Side-chain changes in a minibinder designed against a YhcG N-terminal domain

The target is a YhcG N-terminal domain-containing protein from Pseudomonadota.

Target sequence: MTTPLIPQSDFNEITQLIHAARQRAVQAVNTGLIELYWQVGQFISRKIEQAEWGNGVVAQLAEHLARTQPGLRGFTRPNLFRMRQFYEGRIQL

Starting binder sequence: MNLSGLSEDEKEDVIDELGLKIAYRIRERGEPDSDEARALEKISAYHQSGADEKTYEELEELLEKVQ

All structures here are computed, and every statement about binding rests on a prediction of the interface rather than a measurement.

Candidate 1 changes the binder's leucine 3 to isoleucine, alanine 37 to leucine and tyrosine 46 to glutamate, and is predicted to be strongly deleterious. No reliable complex emerges. Originally, Leu3 has no stable contact, Ala37 grazes target Val26 and Asn30, and Tyr46 lies against target Arg73. Losing that ring or crowding position 37 could be responsible.

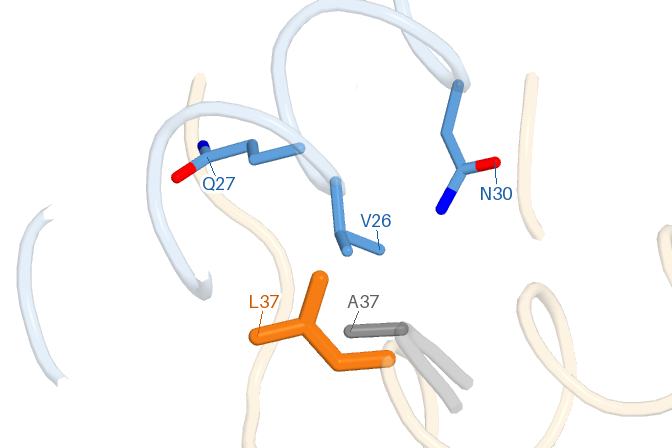
Alanine 37 to leucine near target Val26, Gln27 and Asn30, with the old side chain gray, the new one orange and target residues blue. Throughout, dashed lines are the polar contacts of just the one model drawn; the description keeps to bonds found in a majority of the models.

Candidate 2 changes leucine 40 to glutamate and histidine 47 to serine, with a large predicted loss. Its placement on the target is uncertain. Both changes alter the second helix, where Leu40 covers target Asn30, Leu33 and Ile34, and His47 touches target Leu33 and Gly74 while hydrogen bonding to Tyr37 and the Arg73 backbone. Glutamate probably suits the nonpolar patch poorly, and serine lacks histidine's reach.

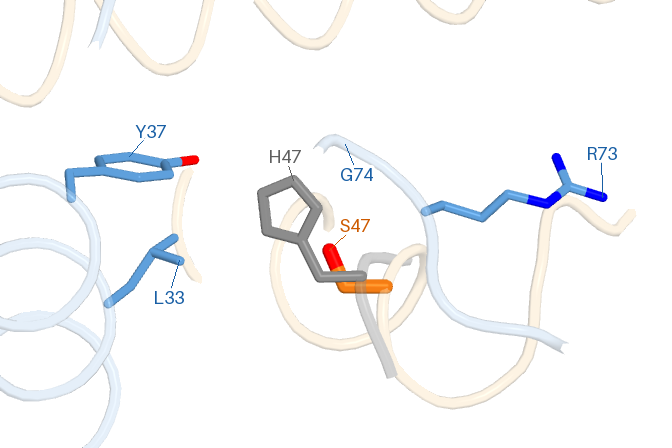
Histidine 47 to serine, overlaid on the earlier pose, with target Leu33, Tyr37, Arg73 and Gly74.

Candidate 3, with glutamate 12 to glutamine, leucine 20 to alanine and glycine 50 to proline, is expected to reduce affinity sharply. The model finds no convincing arrangement. In the starting design, Glu12 hydrogen bonds to the target Gly74 backbone, Gly50 is peripheral, and Leu20 nestles among target Tyr37, Arg82, Met83, Phe86 and Ile91. Alanine would leave this largely hydrophobic pocket underfilled, a plausible cause.

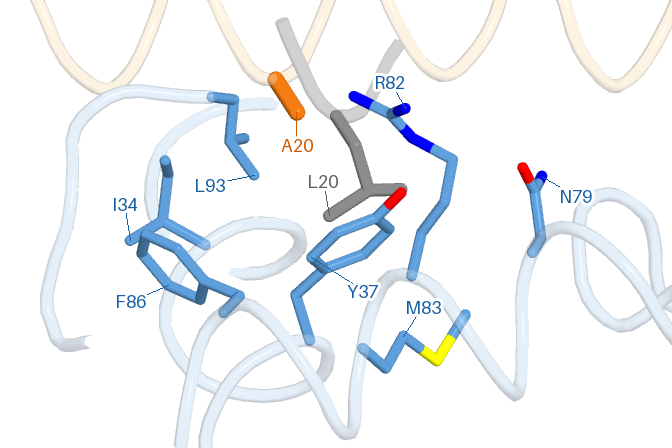
Leucine 20 to alanine among target residues including Tyr37, Arg82, Met83 and Phe86.

Candidate 4 changes arginine 27 to methionine and leucine 40 to tyrosine, and is predicted to be deleterious. Met27 still meets target Trp38 and Phe86 but cannot make arginine's hydrogen bond to the Phe86 backbone. Tyr40 keeps leucine's neighbors and adds hydrogen bonds to the backbone of target Asn30 and Ile34. However, binder His47 loses its backbone pairing with target Arg73, suggesting that the second helix sits less well.

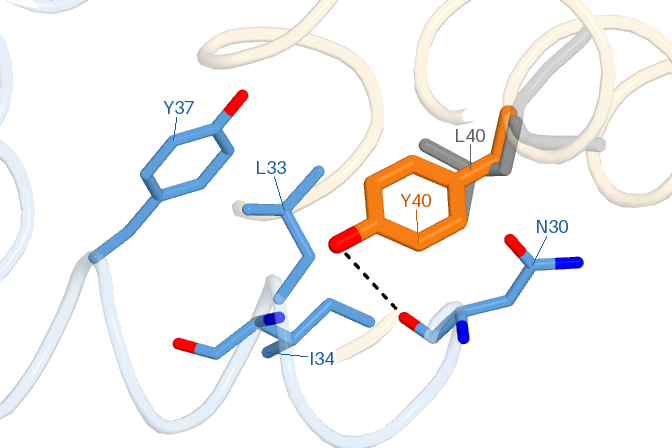
Leucine 40 to tyrosine beside target Asn30, Leu33, Ile34 and Tyr37, with the old binder overlaid on the new pose.

Candidate 5 changes proline 32 to alanine and tyrosine 46 to phenylalanine, giving a predicted gain. Ala32 gives up proline's faint contact with target Asn30, and Phe46 touches target Arg73 more lightly than tyrosine does. Binder Glu12 and Arg27 also lose their hydrogen bonds to the target backbone, so the contacts do not explain the improvement. This candidate becomes the current lead, with both changes carried forward.

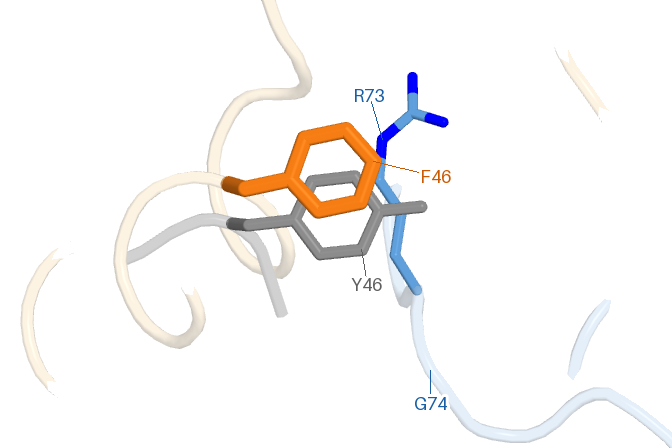
Tyrosine 46 to phenylalanine beside target Arg73 and Gly74.

Candidate 6, with asparagine 2 to aspartate and glutamate 31 to lysine, is predicted to be neutral. Both positions lie in binder loops and make no lasting target contact before or after, which probably explains why altering their charges matters little. Neither change is kept.

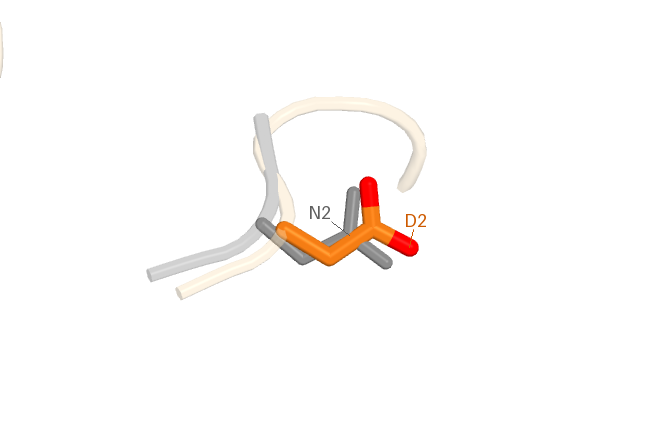
Asparagine 2 to aspartate, with no target residue close enough to draw.

Candidate 7 changes aspartate 13 to glutamate, leucine 20 to glutamine and glycine 50 to glutamate, at a large predicted loss. Glu13 preserves the salt bridge to target Arg82, and Glu50 makes no stable contact. Gln20 retains target Arg82 but loses leucine's contacts with Tyr37, Met83 and Phe86. A polar amide seems poorly suited to this pocket, and a new salt bridge from binder Glu8 to target Arg73 does not compensate.

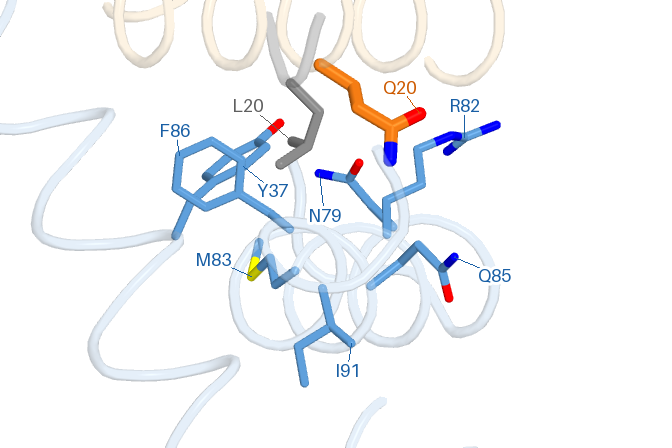
Leucine 20 to glutamine among target residues including Tyr37, Arg82, Met83 and Phe86.

Candidate 8 changes isoleucine 26 to alanine, arginine 27 to tyrosine and glutamate 31 to lysine, and is expected to enhance affinity. Ala26 relinquishes target Ile34, but Tyr27 reaches it while keeping arginine's contacts with Trp38 and Phe86 and adding a hydrogen bond to Trp38. An aromatic ring with a polar tip plausibly suits this patch, though its effect is not isolated. Lys31 remains out of contact, and binder Glu17 gains a salt bridge to target Arg82. All three changes enter the current lead.

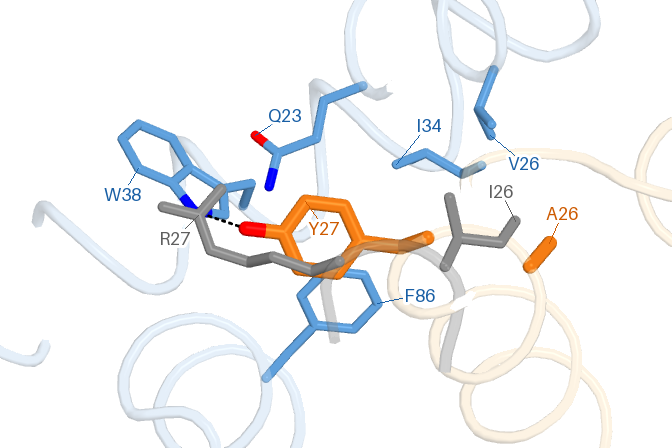
Arginine 27 to tyrosine and isoleucine 26 to alanine near target Ile34, Trp38 and Phe86.

Candidate 9, with aspartate 16 to threonine and lysine 21 to arginine, is predicted to be highly deleterious. Local contacts persist: Thr16 touches target Asn79, and Arg21 keeps lysine's contact with target Leu93 and hydrogen bond to the Gln92 backbone. Elsewhere, binder Asp13 loses its salt bridge to target Arg82, and binder Tyr27 leaves target Ile34. The first helix may shift, perhaps because β-branched threonine is less suited to helices.

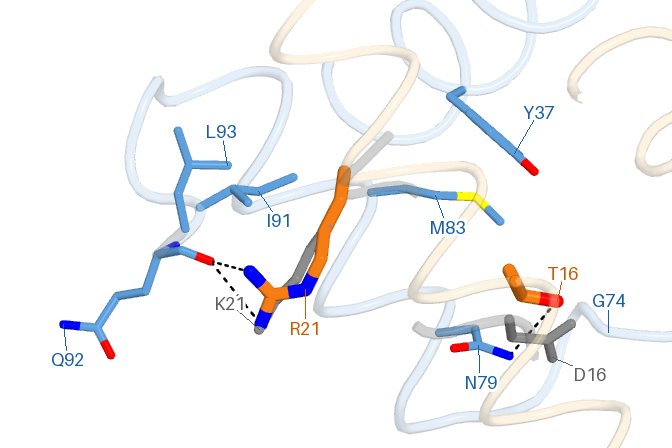
Aspartate 16 to threonine and lysine 21 to arginine near target Asn79, Gln92 and Leu93.

Candidate 10 changes leucine 20 to methionine, glutamate 28 to aspartate and isoleucine 43 to phenylalanine, and is expected to reduce affinity. Met20 occupies leucine's pocket but misses target Ile91, Asp28 loses a marginal contact with target Leu93, and Phe43 rests on target Leu33 as isoleucine does. Binder Glu17 and Lys21 lose their polar links to target Arg82 and Gln92. No single change stands out as the cause.

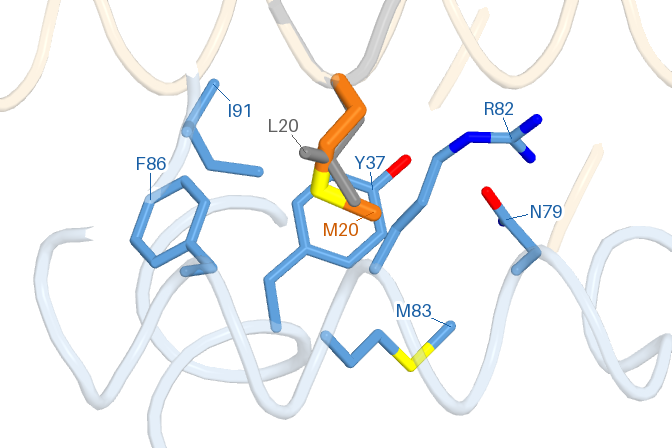
Leucine 20 to methionine among target Tyr37, Asn79, Arg82, Met83, Phe86 and Ile91.

Candidate 11 changes leucine 40 to tyrosine and isoleucine 43 to phenylalanine, for a severe predicted loss. The complex cannot be modelled with confidence. In the current lead, Leu40 and Ile43 both lean on target Leu33. Each replacement has already appeared in a less favorable candidate, and two rings one helical turn apart may be too bulky for this surface.

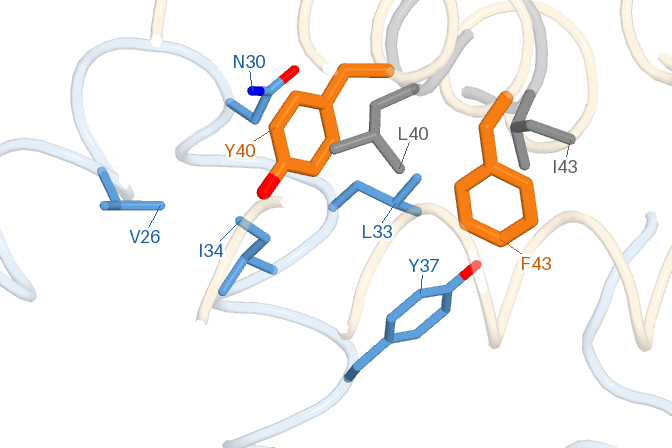
Leucine 40 to tyrosine and isoleucine 43 to phenylalanine, overlaid on the earlier pose, near target Asn30, Leu33 and Ile34.

Candidate 12 changes tyrosine 27 to arginine and phenylalanine 46 to tyrosine, and is predicted to be deleterious. Both restore starting residues. Arg27 covers target Ile34, Trp38 and Phe86 but lacks the hydrogen bond to Trp38, while Tyr46 stays against target Arg73. Binder Leu20 also loses target Ile91. The result is consistent with a preference for Tyr27, although position 46 may contribute.

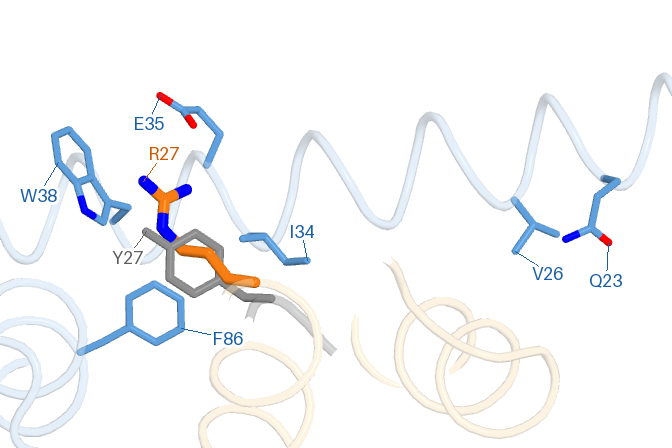
Tyrosine 27 to arginine near target Ile34, Trp38 and Phe86.

Candidate 13, with alanine 32 to tyrosine and serine 49 to asparagine, is expected to reduce affinity. Where alanine only brushes target Asn30, Tyr32 contacts Asn30 and Ile34 and hydrogen bonds to Thr31. Asn49 loses serine's slight contact with target Gly71. Meanwhile, binder Leu20 separates from target Ile91 and binder Ile43 from target Leu33, so the new loop contacts may come at the expense of helix packing.

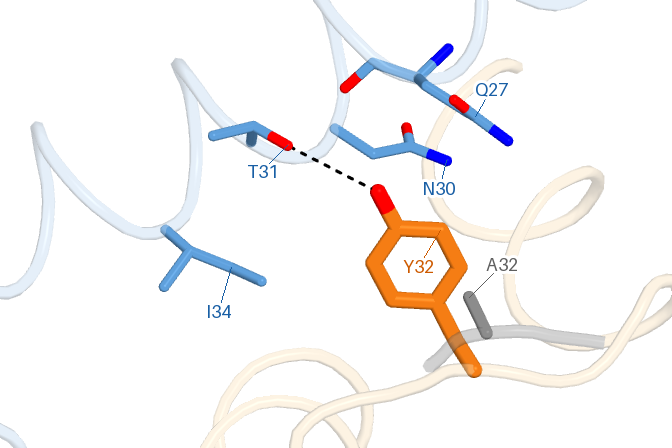
Alanine 32 to tyrosine beside target Gln27, Asn30, Thr31 and Ile34.

Candidate 14 changes leucine 20 to methionine and glycine 50 to proline, and is predicted to be beneficial. Met20 now reaches all of leucine's partners, including target Ile91. Pro50 only skims target Arg73, but the backbones of binder Phe46 and Ser49 gain hydrogen bonds to that arginine, perhaps because proline stiffens the loop. Binder Glu17 and Lys21 lose their polar links to target Arg82 and Gln92. Both changes occur in earlier, less favorable combinations, so their value appears to depend on context. The pair joins the current lead.

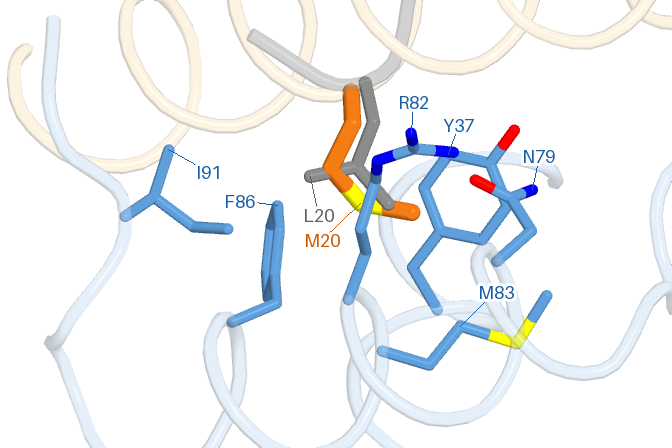
Leucine 20 to methionine with target Tyr37, Asn79, Arg82, Met83, Phe86 and Ile91.

Candidate 15 changes tyrosine 24 to proline and histidine 47 to phenylalanine, with a large predicted loss. No dependable binding geometry results. In the current lead, Tyr24 covers target Phe86, Gly89, Ile91 and Leu93, and His47 lies along target Arg73 and Gly74, pairing backbones with Arg73. Proline removes a broad contact and probably distorts the first helix, while phenylalanine lacks histidine's polar nitrogens.

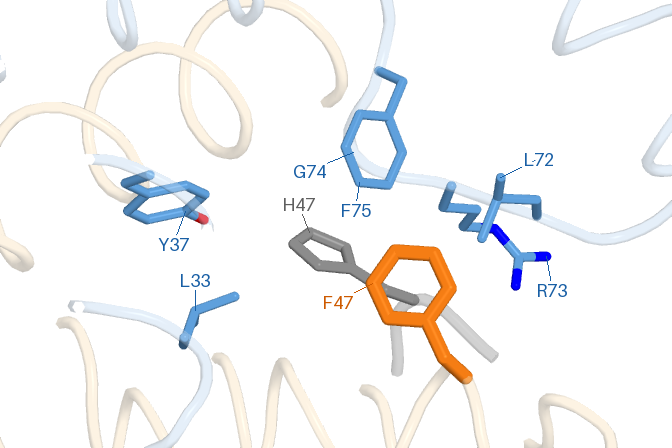
Histidine 47 to phenylalanine, overlaid on the earlier pose, near target Tyr37, Arg73 and Gly74.

Candidate 16, with arginine 25 to lysine, arginine 38 to lysine and glutamate 41 to arginine, is predicted to be strongly deleterious. These positions scarcely engage the target: Lys25 drops a faint contact with target Leu93, Lys38 stays clear, and Arg41 newly grazes target Val29 and Asn30. Yet binder Tyr27 loses target Ile34 and its hydrogen bond to Trp38, and binder His47 loses its backbone pairing with target Arg73. The effect seems indirect, and its origin is unclear.

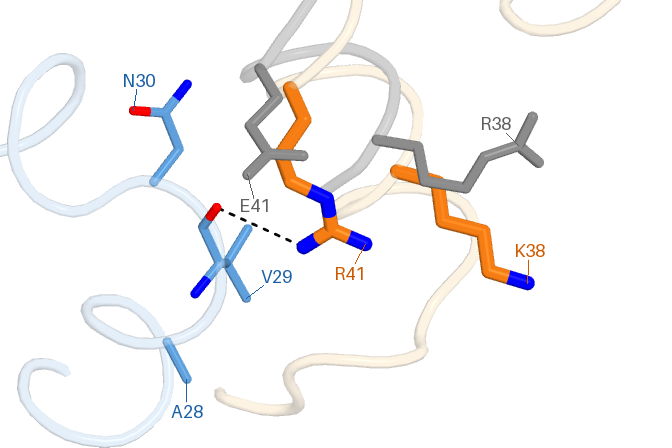
Glutamate 41 to arginine and arginine 38 to lysine near target Ala28, Val29 and Asn30.

Candidate 17 changes methionine 20 to leucine and phenylalanine 46 to lysine, and is expected to reduce affinity greatly. The binder has no well-defined placement. Leucine fills the pocket around target Met83 in earlier leads, so suspicion falls on Lys46, which replaces a ring lying against target Arg73 with a potentially repulsive positive charge.

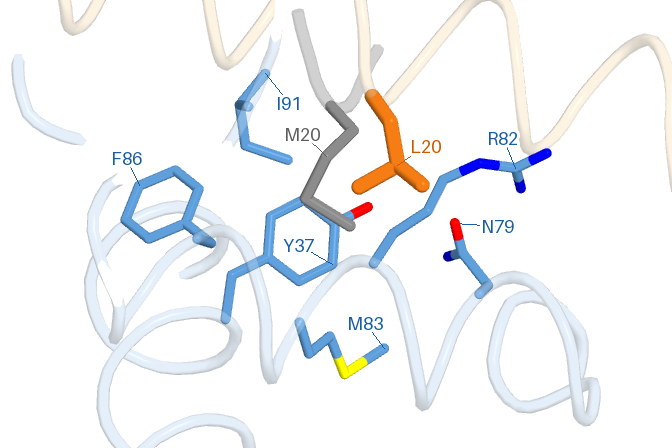
Methionine 20 to leucine, overlaid on the earlier pose, near target Tyr37, Arg82, Met83, Phe86 and Ile91.

Candidate 18 changes glutamate 8 to aspartate, alanine 32 to proline and phenylalanine 46 to lysine, producing a large predicted loss. Its complex is likewise uncertain. Glu8 and Ala32 have no stable target contacts in the current lead, and the starting design accommodates Pro32. This again implicates, without isolating, lysine in place of the ring beside target Arg73.

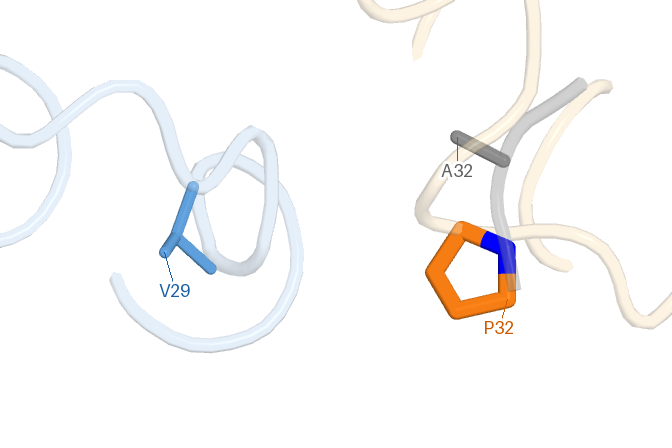
Alanine 32 to proline near target Val29.

Candidate 19, with glutamate 17 to aspartate, tyrosine 24 to arginine and phenylalanine 46 to threonine, is predicted to be severely deleterious. No trustworthy complex is obtained. The changes shorten a side chain touching target Arg82, put a charge where tyrosine covers target Phe86, Ile91 and Leu93, and remove the ring beside target Arg73. Since uncharged threonine and acidic glutamate at position 46 also accompany large predicted losses, the missing ring may matter more than charge.

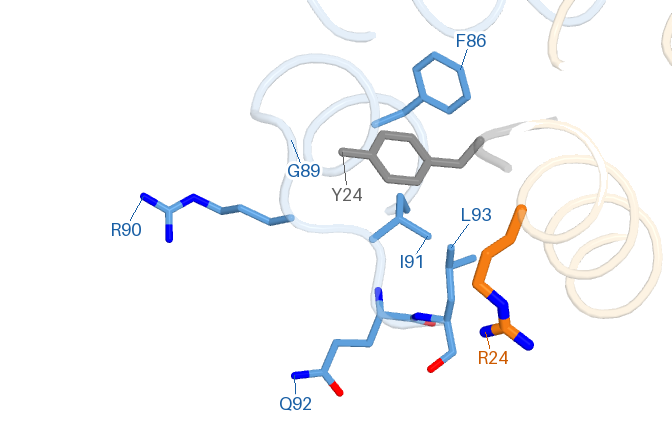
Tyrosine 24 to arginine, overlaid on the earlier pose, near target Phe86, Gly89, Ile91 and Leu93.

The best design overall is candidate 14, which carries Met20, Ala26, Tyr27, Lys31, Ala32, Phe46 and Pro50. Its interface is modelled with confidence and represents a large predicted gain over the starting design.

Final binder sequence: MNLSGLSEDEKEDVIDELGMKIAYRAYERGKADSDEARALEKISAFHQSPADEKTYEELEELLEKVQ

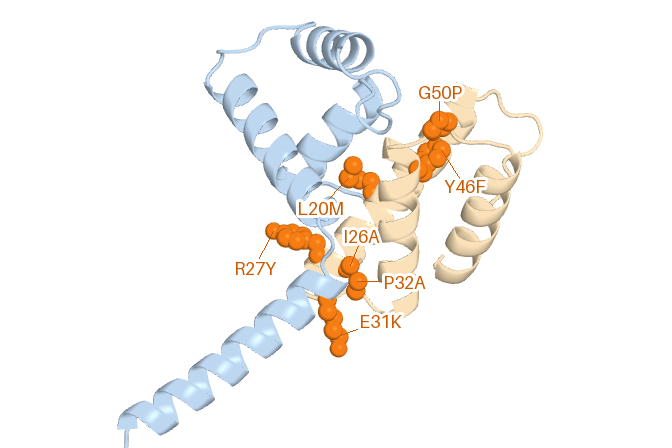
The final complex, with the target pale blue, the binder pale orange and side chains that differ from the start as orange spheres.

The predictions favor a first helix that covers the target's hydrophobic surface: methionine or leucine at binder position 20 among target Tyr37, Met83, Phe86 and Ile91, tyrosine at 24 over target Phe86, Ile91 and Leu93, and tyrosine at 27 against target Ile34 and Trp38. Alongside, binder Asp13 pairs with target Arg82, and binder Asp16 meets target Asn79. On the second helix, they favor aliphatic residues at 40 and 43 against target Ile34 and Leu33, followed by an aromatic ring at 46 and histidine at 47, where the binder backbone hydrogen bonds to target Arg73.

Although every candidate combines changes, the predictions argue against small or polar residues at binder position 20, proline or arginine at 24, bulky rings at 40 and 43, and nonaromatic residues at 46. They also caution against assuming that conservative changes are harmless, or that added peripheral contacts help when the central packing loosens.